Target, a bacterial 4a-hydroxytetrahydrobiopterin dehydratase (possibly one domain of it): MEVIPIEQLENYLADMKHWFIEGSSITKNYVFPNFKDAISFVNKIADLAEKENHHPDIKIFNYRNVTISLSTHSAGGVTEKDINFAKSVDSLY
Starting binder, a nanobody: QVQLVESGGGLVQAGASLRLSCAASGSFNSLGNPVYGWYRQAPGKQRELVAAIEDLLGRTNYADSVKGRFTISRDRAKNMVYLQMNSLKPEDTAVYYCNFSQLYGFKTQDSWGQGTQVTVSS

A model of the two together, with the target as the first chain:
Amino acid sequence: MEVIPIEQLENYLADMKHWFIEGSSITKNYVFPNFKDAISFVNKIADLAEKENHHPDIKIFNYRNVTISLSTHSAGGVTEKDINFAKSVDSLY
Amino acid sequence: QVQLVESGGGLVQAGASLRLSCAASGSFNSLGNPVYGWYRQAPGKQRELVAAIEDLLGRTNYADSVKGRFTISRDRAKNMVYLQMNSLKPEDTAVYYCNFSQLYGFKTQDSWGQGTQVTVSS
Repeated sequence: MEVIPIEQLENYLADMKHWFIEGSSITKNYVFPNFKDAISFVNKIADLAEKENHHPDIKIFNYRNVTISLSTHSAGGVTEKDINFAKSVDSLY
Repeated sequence: QVQLVESGGGLVQAGASLRLSCAASGSFNSLGNPVYGWYRQAPGKQRELVAAIEDLLGRTNYADSVKGRFTISRDRAKNMVYLQMNSLKPEDTAVYYCNFSQLYGFKTQDSWGQGTQVTVSS
């Protein structure tokens, strides 16, 4: 599993609105009406993560914000596995 | 909802600079996390992303073809989005569109400007 070079990563993200490069990860930030909806979303991401055997970093903050961050730690950056997971997240809704 | 008006396009020589402006107005959902973008469309081609900026954290994405030459920026006080275009090439000739995209929950709200023509002659 190879880290995607920054130039190629930017080309992938051109078609993935609301996903941004941050350090060695790609991130998307959601804002929900309330805490319960944020938690419900996190549980859906957990289901997807177990199914695909790939686990994002998930942060809930300010009670209704959820950040999903993806990288492949064993590779030290963003790989095709992260891109495919991000597309799966986008397809949930 | 949100209206977007672009300005700053024109005809310039290769190597010149232009600054595009996008004035945003209307009803904003202050609870969301908007992304502002510049897209372009050349004749016979699909519309493509040029640059995007996230309001919440200020993160940016650029198309590889413009990286290092173009800069997207945001003036929140004036509700403006800018695209500074340096070292323009004939390949940059297109209609440039401002985009507003608001994600709240799972609902996405998109608004587009009417476009501004940029023509770069050799």

The target is an enzyme that helps recycle the pterin cofactor used by aromatic amino acid hydroxylases. Residues in both chains are numbered sequentially along the sequences shown, not by an antibody scheme. The nanobody covers a mixed surface. Its centre is a run of strand residues, Phe20 to Glu22 and Thr27 to Val31, beside a loop holding Lys17, His18 and Trp19. At one edge lies a greasy patch of Phe32, Pro33, Phe41 and Tyr93; at another, helices present the acidic Glu7 and Glu10.

The starting binder meets this surface with all three of its loops (CDRs) and some framework. In CDR2, Arg59 forms a salt bridge with the target's Glu22 and a hydrogen bond to Thr27. In CDR3, Phe106 rests on the greasy patch, Tyr104 covers Val31, Phe32 and Pro33, and Asp110 pairs with Lys17. The framework residue Lys67 pairs with Glu10. Both the structures and the verdicts on binding are computed by a model that judges predicted interfaces; nothing here is measured, and whether any of these designs truly binds is unknown.

The first variant carries Pro34Gln, in CDR1. Per the model, binding moves upward relative to the starting design, and this variant becomes the current lead. Neither the old proline nor the new glutamine keeps a steady contact with the target. The differences appear nearby: the binder's Asn33 now hydrogen-bonds to the backbone of the target's Asn29, and the binder's Leu56 rests on the same residue. The substitution probably acts indirectly, through its neighbours.

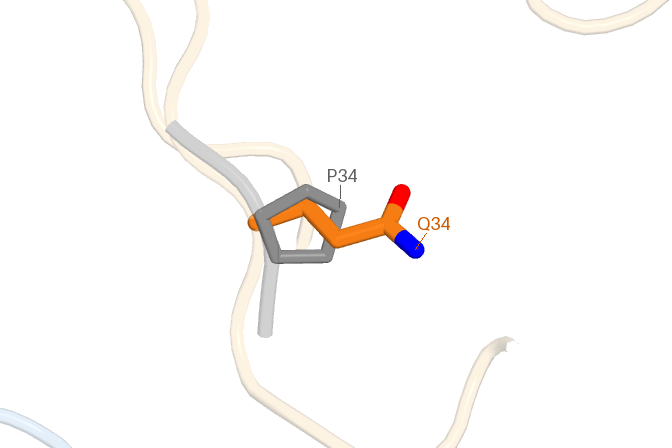
Close-up of Pro34Gln, with the old side chain in gray and the new one in orange; no target residue (these are drawn in blue) is close enough to appear. Only one of the repeated predictions is pictured each time, with dashes for its possible hydrogen bonds; the text counts only contacts that most of the models share.

The next variant pairs Arg59Asn in CDR2 with Ser101Arg in CDR3. From what the model says, the pair likely diminishes binding, and by a wide margin, so the lead stands. The model finds no placement of this binder it can trust, so no new contacts can be read. What is at stake is clear from the lead: Arg59 pairs with Glu22, and Ser101 touches Lys17 and hydrogen-bonds to His18. The pair removes a positive charge facing an acid and adds one near a lysine, either of which could plausibly hurt; the two effects cannot be separated here.

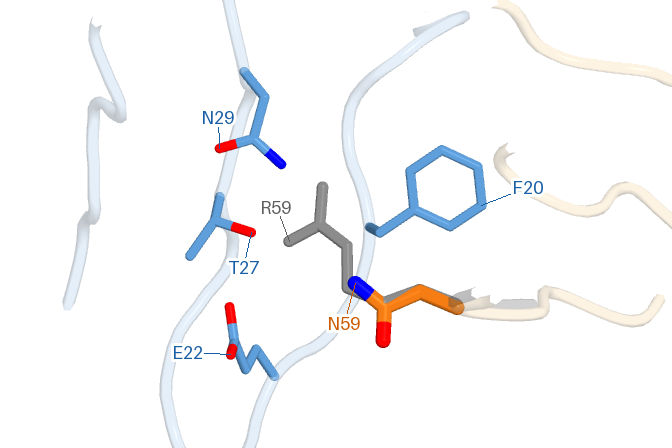
Close-up of Arg59Asn, laid onto the earlier design's pose, with the target's Phe20, Glu22, Thr27 and Asn29.

Asn33Asp changes the CDR1 residue that reaches Asn29. Carrying it, the binder is probably stronger than the current lead, and it takes over that role. Asp33 hydrogen-bonds to both His18 and Asn29 of the target, where Asn33 reached only the backbone of Asn29. Some contacts made by the binder's Glu54, Leu56 and Leu103 disappear, so the gain is not free. An acidic side chain is a plausible partner for a histidine, which may be why the exchange pays.

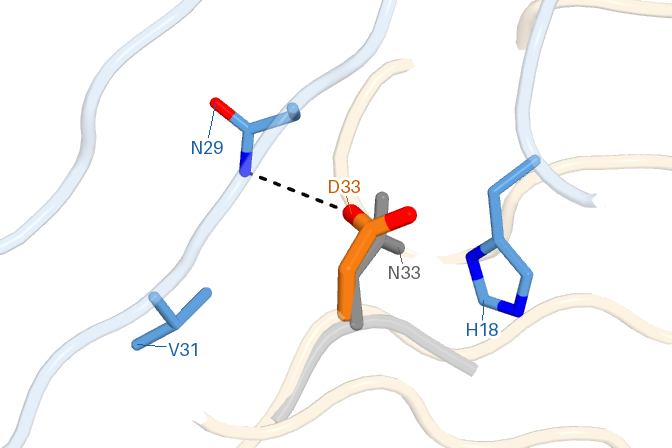
Close-up of Asn33Asp, with the target's His18, Asn29 and Val31.

Arg59Tyr returns to CDR2, this time alone. The computed verdict is a much weaker hit than the current lead, which is kept. Again the model cannot settle on a reliable pose. Tyrosine is large and can hydrogen-bond, but it has no positive charge to offer Glu22, and that is the likeliest reason for the drop.

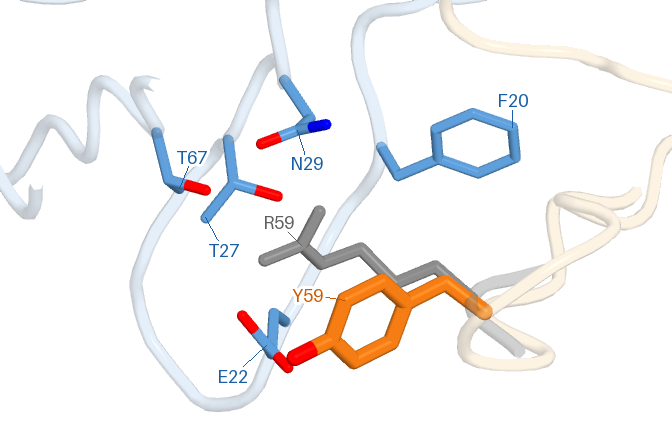
Close-up of Arg59Tyr, laid onto the earlier design's pose, with the target's Phe20, Glu22, Thr27, Asn29 and Thr67.

Tyr104Trp exchanges one aromatic residue for another in CDR3. Per the model, binding moves neither up nor down, and the lead does not change. Trp104 covers the same three target residues as Tyr104 did: Val31, Phe32 and Pro33. Either aromatic ring seems able to serve this greasy stretch.

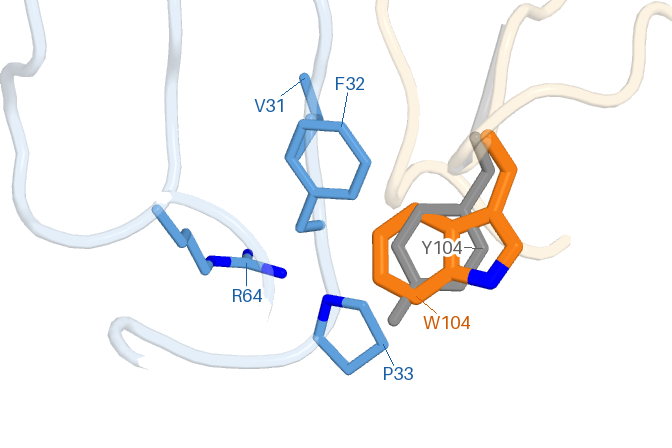
Close-up of Tyr104Trp, with the target's Val31, Phe32, Pro33 and Arg64.

Two CDR3 substitutions come together next, Tyr104Ser and Phe106Leu. From what the model says, they likely diminish binding, and the variant is dropped. Leu106 still reaches Tyr30, Phe32, Phe41 and Tyr93, just as Phe106 does, whereas Ser104 only grazes Val31. Farther off, the binder's Asn61 loses its hydrogen bond to the backbone of Trp19. The missing ring at 104 is the more visible loss, since serine is too small and polar to cover a greasy surface, but the pair leaves the blame unproven.

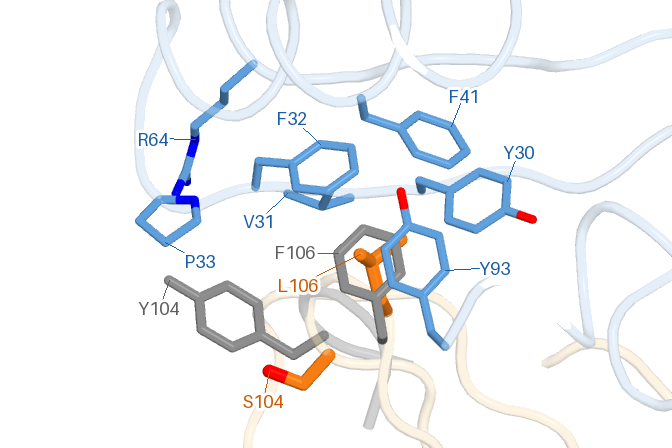
Close-up of Tyr104Ser and Phe106Leu, with the target's Tyr30, Val31, Phe32, Pro33, Phe41, Arg64 and Tyr93.

Leu103Ile is about as mild as a substitution can be: same size, same greasiness, different branching. Carrying it, the binder is probably far weaker than the current lead, which stays in place. Leu103 sits against the target's His18 and Tyr30; Ile103 keeps His18 but loses Tyr30. The neighbouring Phe106 also lets go of Tyr30, and Arg59 loses some of its contact with Glu22 beyond the salt bridge. The shape of the side chain, rather than its greasiness, is the probable issue.

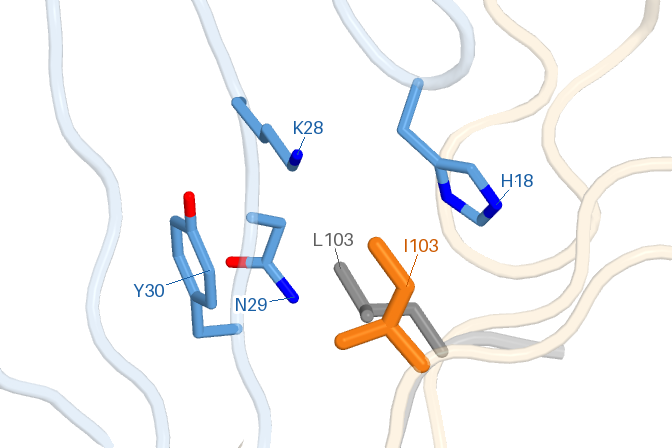
Close-up of Leu103Ile, with the target's His18, Lys28, Asn29 and Tyr30.

Gly32Lys places a long, charged side chain in CDR1. The model rates this variant a far weaker hit than the current lead, so it goes no further. The contacts do not explain the verdict: Lys32 grazes the target's Val31 just as Gly32 does, and the binder's Leu31 and Ser101 even gain contacts, with Arg64 and His18. A tentative reading is that there is little room for a side chain here.

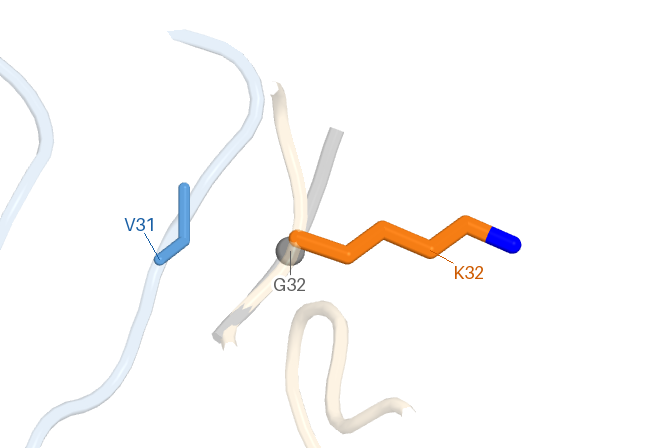
Close-up of Gly32Lys, with the target's Val31.

Gly32Tyr tests the same position with an aromatic residue. Per the model, binding moves sharply downward, and the lead is unchanged. Tyr32 still does no more than graze Val31, while the binder's Tyr104 loses its own hold on that residue. Lysine and tyrosine share little except being much larger than glycine, so bulk is the natural suspect.

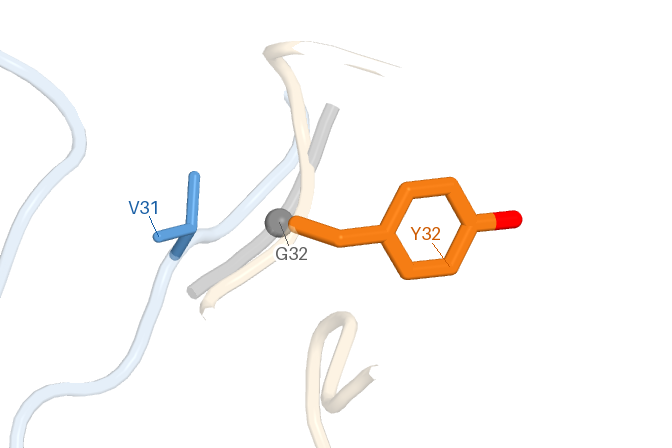
Close-up of Gly32Tyr, with the target's Val31.

Leu31Tyr and Gly32Pro then alter two adjacent CDR1 residues at once. From what the model says, the pair likely diminishes binding severely, and the lead survives. In the lead, the backbone of Leu31 hydrogen-bonds to the target's Arg64; Tyr31 only brushes Arg64 and Val31. Pro32 does settle against Val31, but the binder's Tyr104 loses Phe32. Proline also stiffens the chain, which may matter in this loop, though the two substitutions cannot be judged apart.

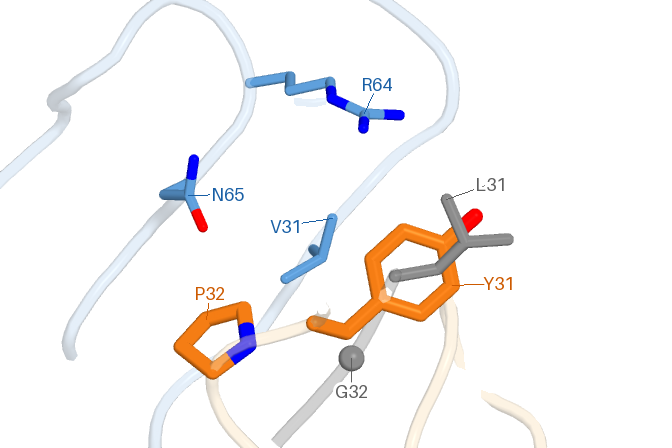
Close-up of Leu31Tyr and Gly32Pro, with the old binder laid onto the new pose and the target's Val31, Arg64 and Asn65.

Arg59Gln keeps a fairly long, polar side chain in CDR2 but gives up the charge. Carrying it, the binder is probably much weaker than the current lead, which remains. Once more no dependable pose emerges. Glutamine can hydrogen-bond, yet it cannot form a salt bridge with Glu22, so the result again suggests that the charge matters.

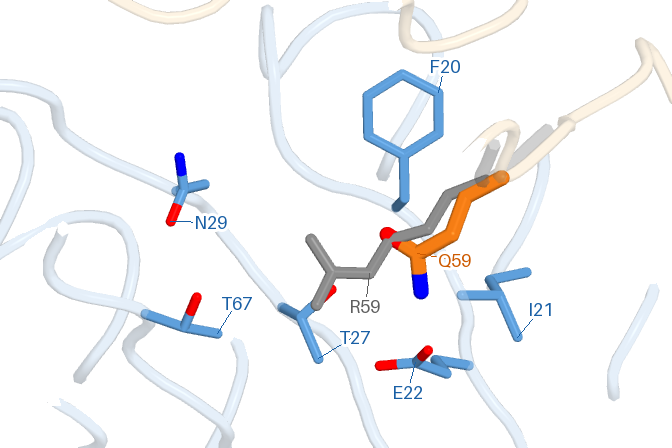
Close-up of Arg59Gln, laid onto the earlier design's pose, with the target's Phe20, Ile21, Glu22, Thr27, Asn29 and Thr67.

Asp33Met swaps the acid in CDR1 for a greasy side chain. The prediction is a far weaker hit than the current lead, and the acid is retained. Met33 touches more of the strand, resting on Asn29, Tyr30 and Val31, but the hydrogen bonds to His18 and Asn29 are gone. The binder's Asn61 also loses its bond to the backbone of Ile21. Extra greasy contact apparently does not make up for lost polar pairing.

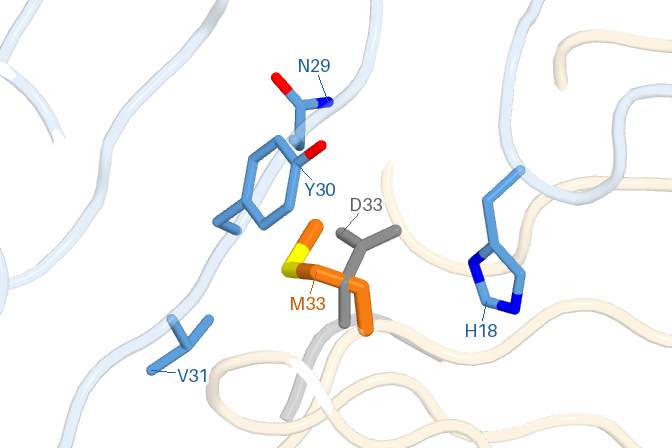
Close-up of Asp33Met, with the target's His18, Asn29, Tyr30 and Val31.

Leu56Asp puts an acid into CDR2. Per the model, binding moves steeply downward, and the variant is set aside. On paper the trade looks attractive: Leu56 only grazes Asn29 and Asn65 of the target, while Asp56 forms a salt bridge with Lys17. The listed contacts therefore do not account for the result. It is a useful caution that a new salt bridge need not bring a better prediction.

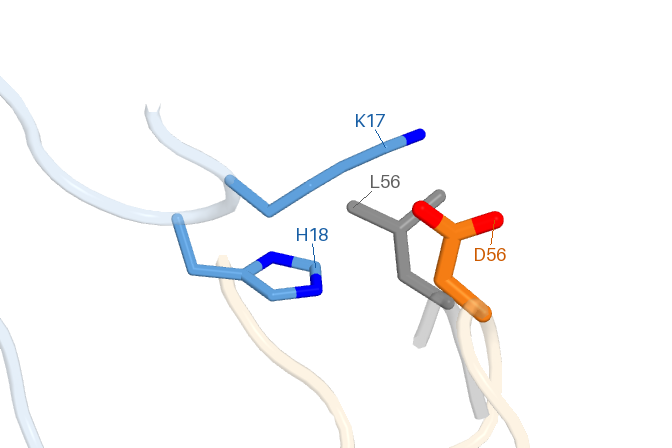
Close-up of Leu56Asp, with the old binder laid onto the new pose and the target's Lys17 and His18.

Glu54Gln, in CDR2, now joins Tyr104Trp, which reappears from an earlier variant. From what the model says, the combination likely enhances binding, and it becomes the current lead. Gln54 stays against Phe20 as Glu54 did, and Trp104 covers the same Val31, Phe32 and Pro33. Nearby, Ser101 now rests on His18 and Leu103 on Lys28. Since Tyr104Trp alone made no difference on this same background, the gain hints at Gln54, or at the two acting together. Removing a negative charge beside a greasy phenylalanine is a plausible help.

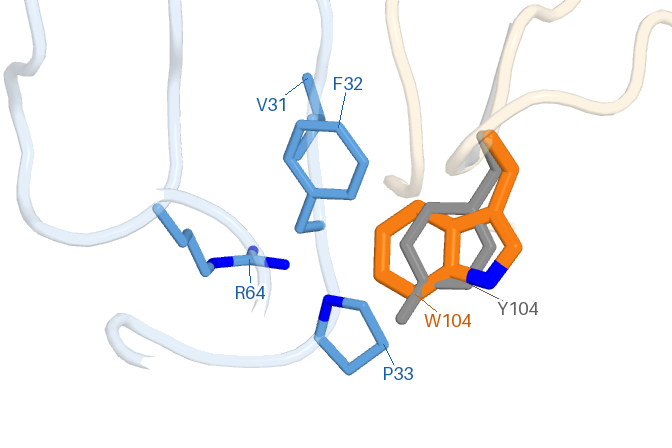
Close-up of Tyr104Trp, with the target's Val31, Phe32, Pro33 and Arg64.

Ser101His enlarges a small CDR3 residue. Carrying it, the binder is probably weaker than the current lead, so serine stays. His101 keeps the contacts with Lys17 and His18, and its backbone adds a hydrogen bond to His18. The one listed loss is elsewhere, where the binder's Leu103 gives up Lys28. The bulkier ring may disturb its surroundings, but the contacts explain little.

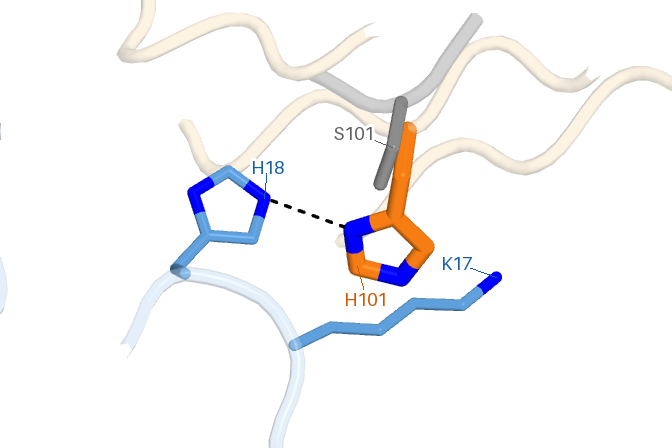
Close-up of Ser101His, with the target's Lys17 and His18.

Thr60Asn exchanges one small polar residue for another in CDR2. The model calls it a comparable hit to the current lead, which is not replaced. Thr60 merely grazes Phe20, and Asn60 merely grazes Phe20 and Ile21, while the binder's Leu57 picks up the target's Phe61. A residue that leans so lightly on the target probably has little influence.

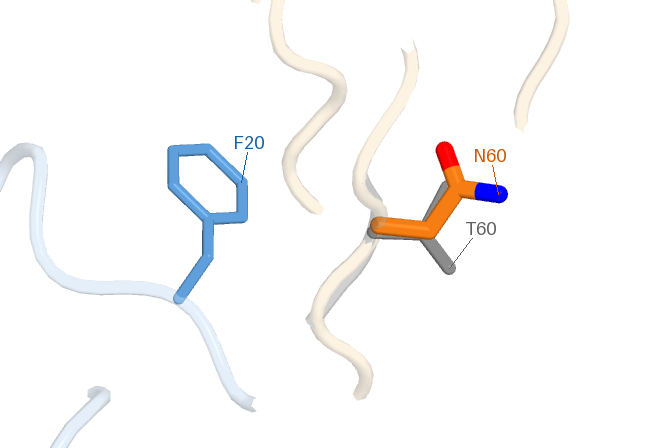
Close-up of Thr60Asn, with the target's Phe20.

Asp33Tyr and Arg59Leu change two polar anchors together. Per the model, binding moves downward, and the lead holds. Tyr33 rests on Asn29, Tyr30 and Val31 and hydrogen-bonds to Asn65, but no longer to His18 or Asn29. Leu59 still lies against Phe20 and Glu22, without the salt bridge or the bond to Thr27. Greasy contact again seems a poor substitute for charge and polarity, though the share of each substitution is unknown.

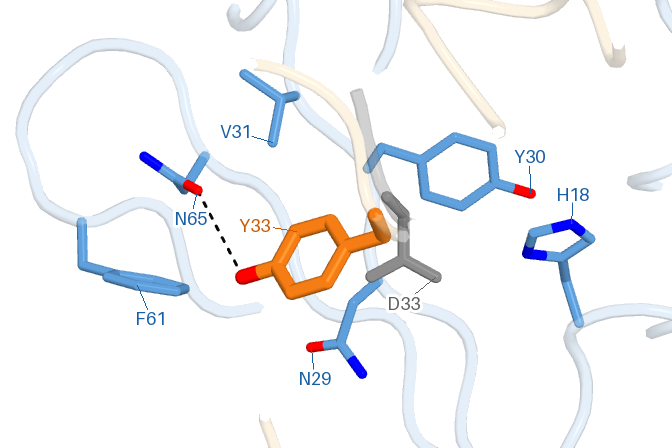
Close-up of Asp33Tyr, with the target's His18, Asn29, Tyr30, Val31, Phe61 and Asn65.

Ser101Gly strips the side chain from the same CDR3 position that carried histidine. From what the model says, it likely diminishes binding, and the lead keeps its serine. Gly101 only grazes Lys17 and His18, and the hydrogen bond to His18 is lost, as is the contact between the binder's Leu103 and Lys28. Glycine has no side chain with which to form that bond, which fits the drop.

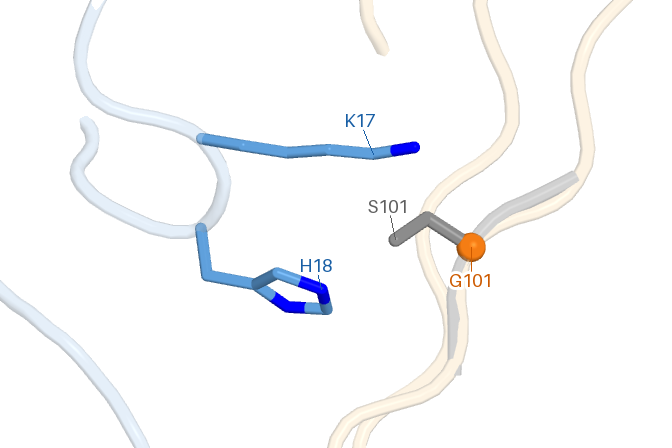
Close-up of Ser101Gly, with the target's Lys17 and His18.

The best design overall is therefore the lead formed when Glu54Gln and Tyr104Trp joined Pro34Gln and Asn33Asp. It is predicted to bind far better than the starting design, through an interface the model places with confidence.

Final design: QVQLVESGGGLVQAGASLRLSCAASGSFNSLGDQVYGWYRQAPGKQRELVAAIQDLLGRTNYADSVKGRFTISRDRAKNMVYLQMNSLKPEDTAVYYCNFSQLWGFKTQDSWGQGTQVTVSS

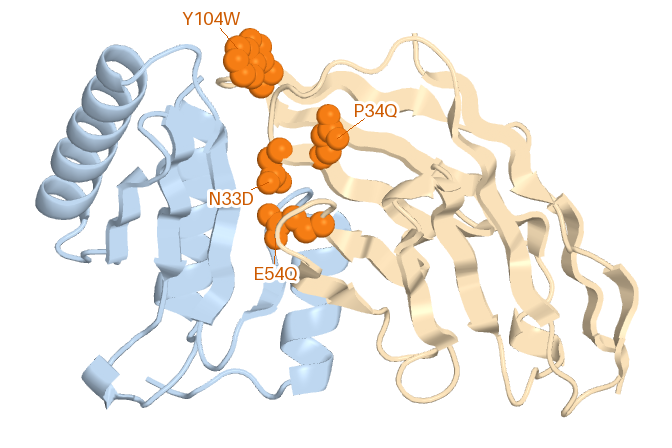
The whole final complex, with the target in pale blue, the binder in pale orange, and the side chains that differ from the start as orange spheres.

What does this target want from a binder? The predictions favor a positive charge at position 59 above all. Arginine there answers Glu22 and reaches Thr27; tyrosine and glutamine each cost a great deal, and asparagine and leucine also fared worse, though each came with a second substitution. At position 33 they favor an acid that hydrogen-bonds to His18 and Asn29. Asparagine is second best, methionine is far worse, and tyrosine is unproven because it was tried only alongside a change at 59.

In CDR3, leucine suits position 103, where even isoleucine is predicted to fall far short. Serine suits 101: glycine loses its hydrogen bond, histidine does no better for being larger, and arginine was tried only in a pair that failed. Position 104 calls for an aromatic ring over Val31, Phe32 and Pro33, with tyrosine and tryptophan about equal. Phe106 covers the neighbouring greasy patch, but its importance was never tested alone. Asp110 with Lys17, and Lys67 with Glu10, are charge pairs worth keeping on general grounds, since neither was varied.

Some positions matter without gripping the target. Glycine is favored at 32, where every larger residue tried did badly, one of them alongside a change at 31. Leucine is favored over aspartate at 56, despite the salt bridge aspartate offers. Glutamine at 34 helps without direct contact, and glutamine at 54 probably helps, though its share is not isolated. The things to avoid are an uncharged residue at 59, a greasy one at 33, bulk at 32, and the assumption that an added contact always means a better binder.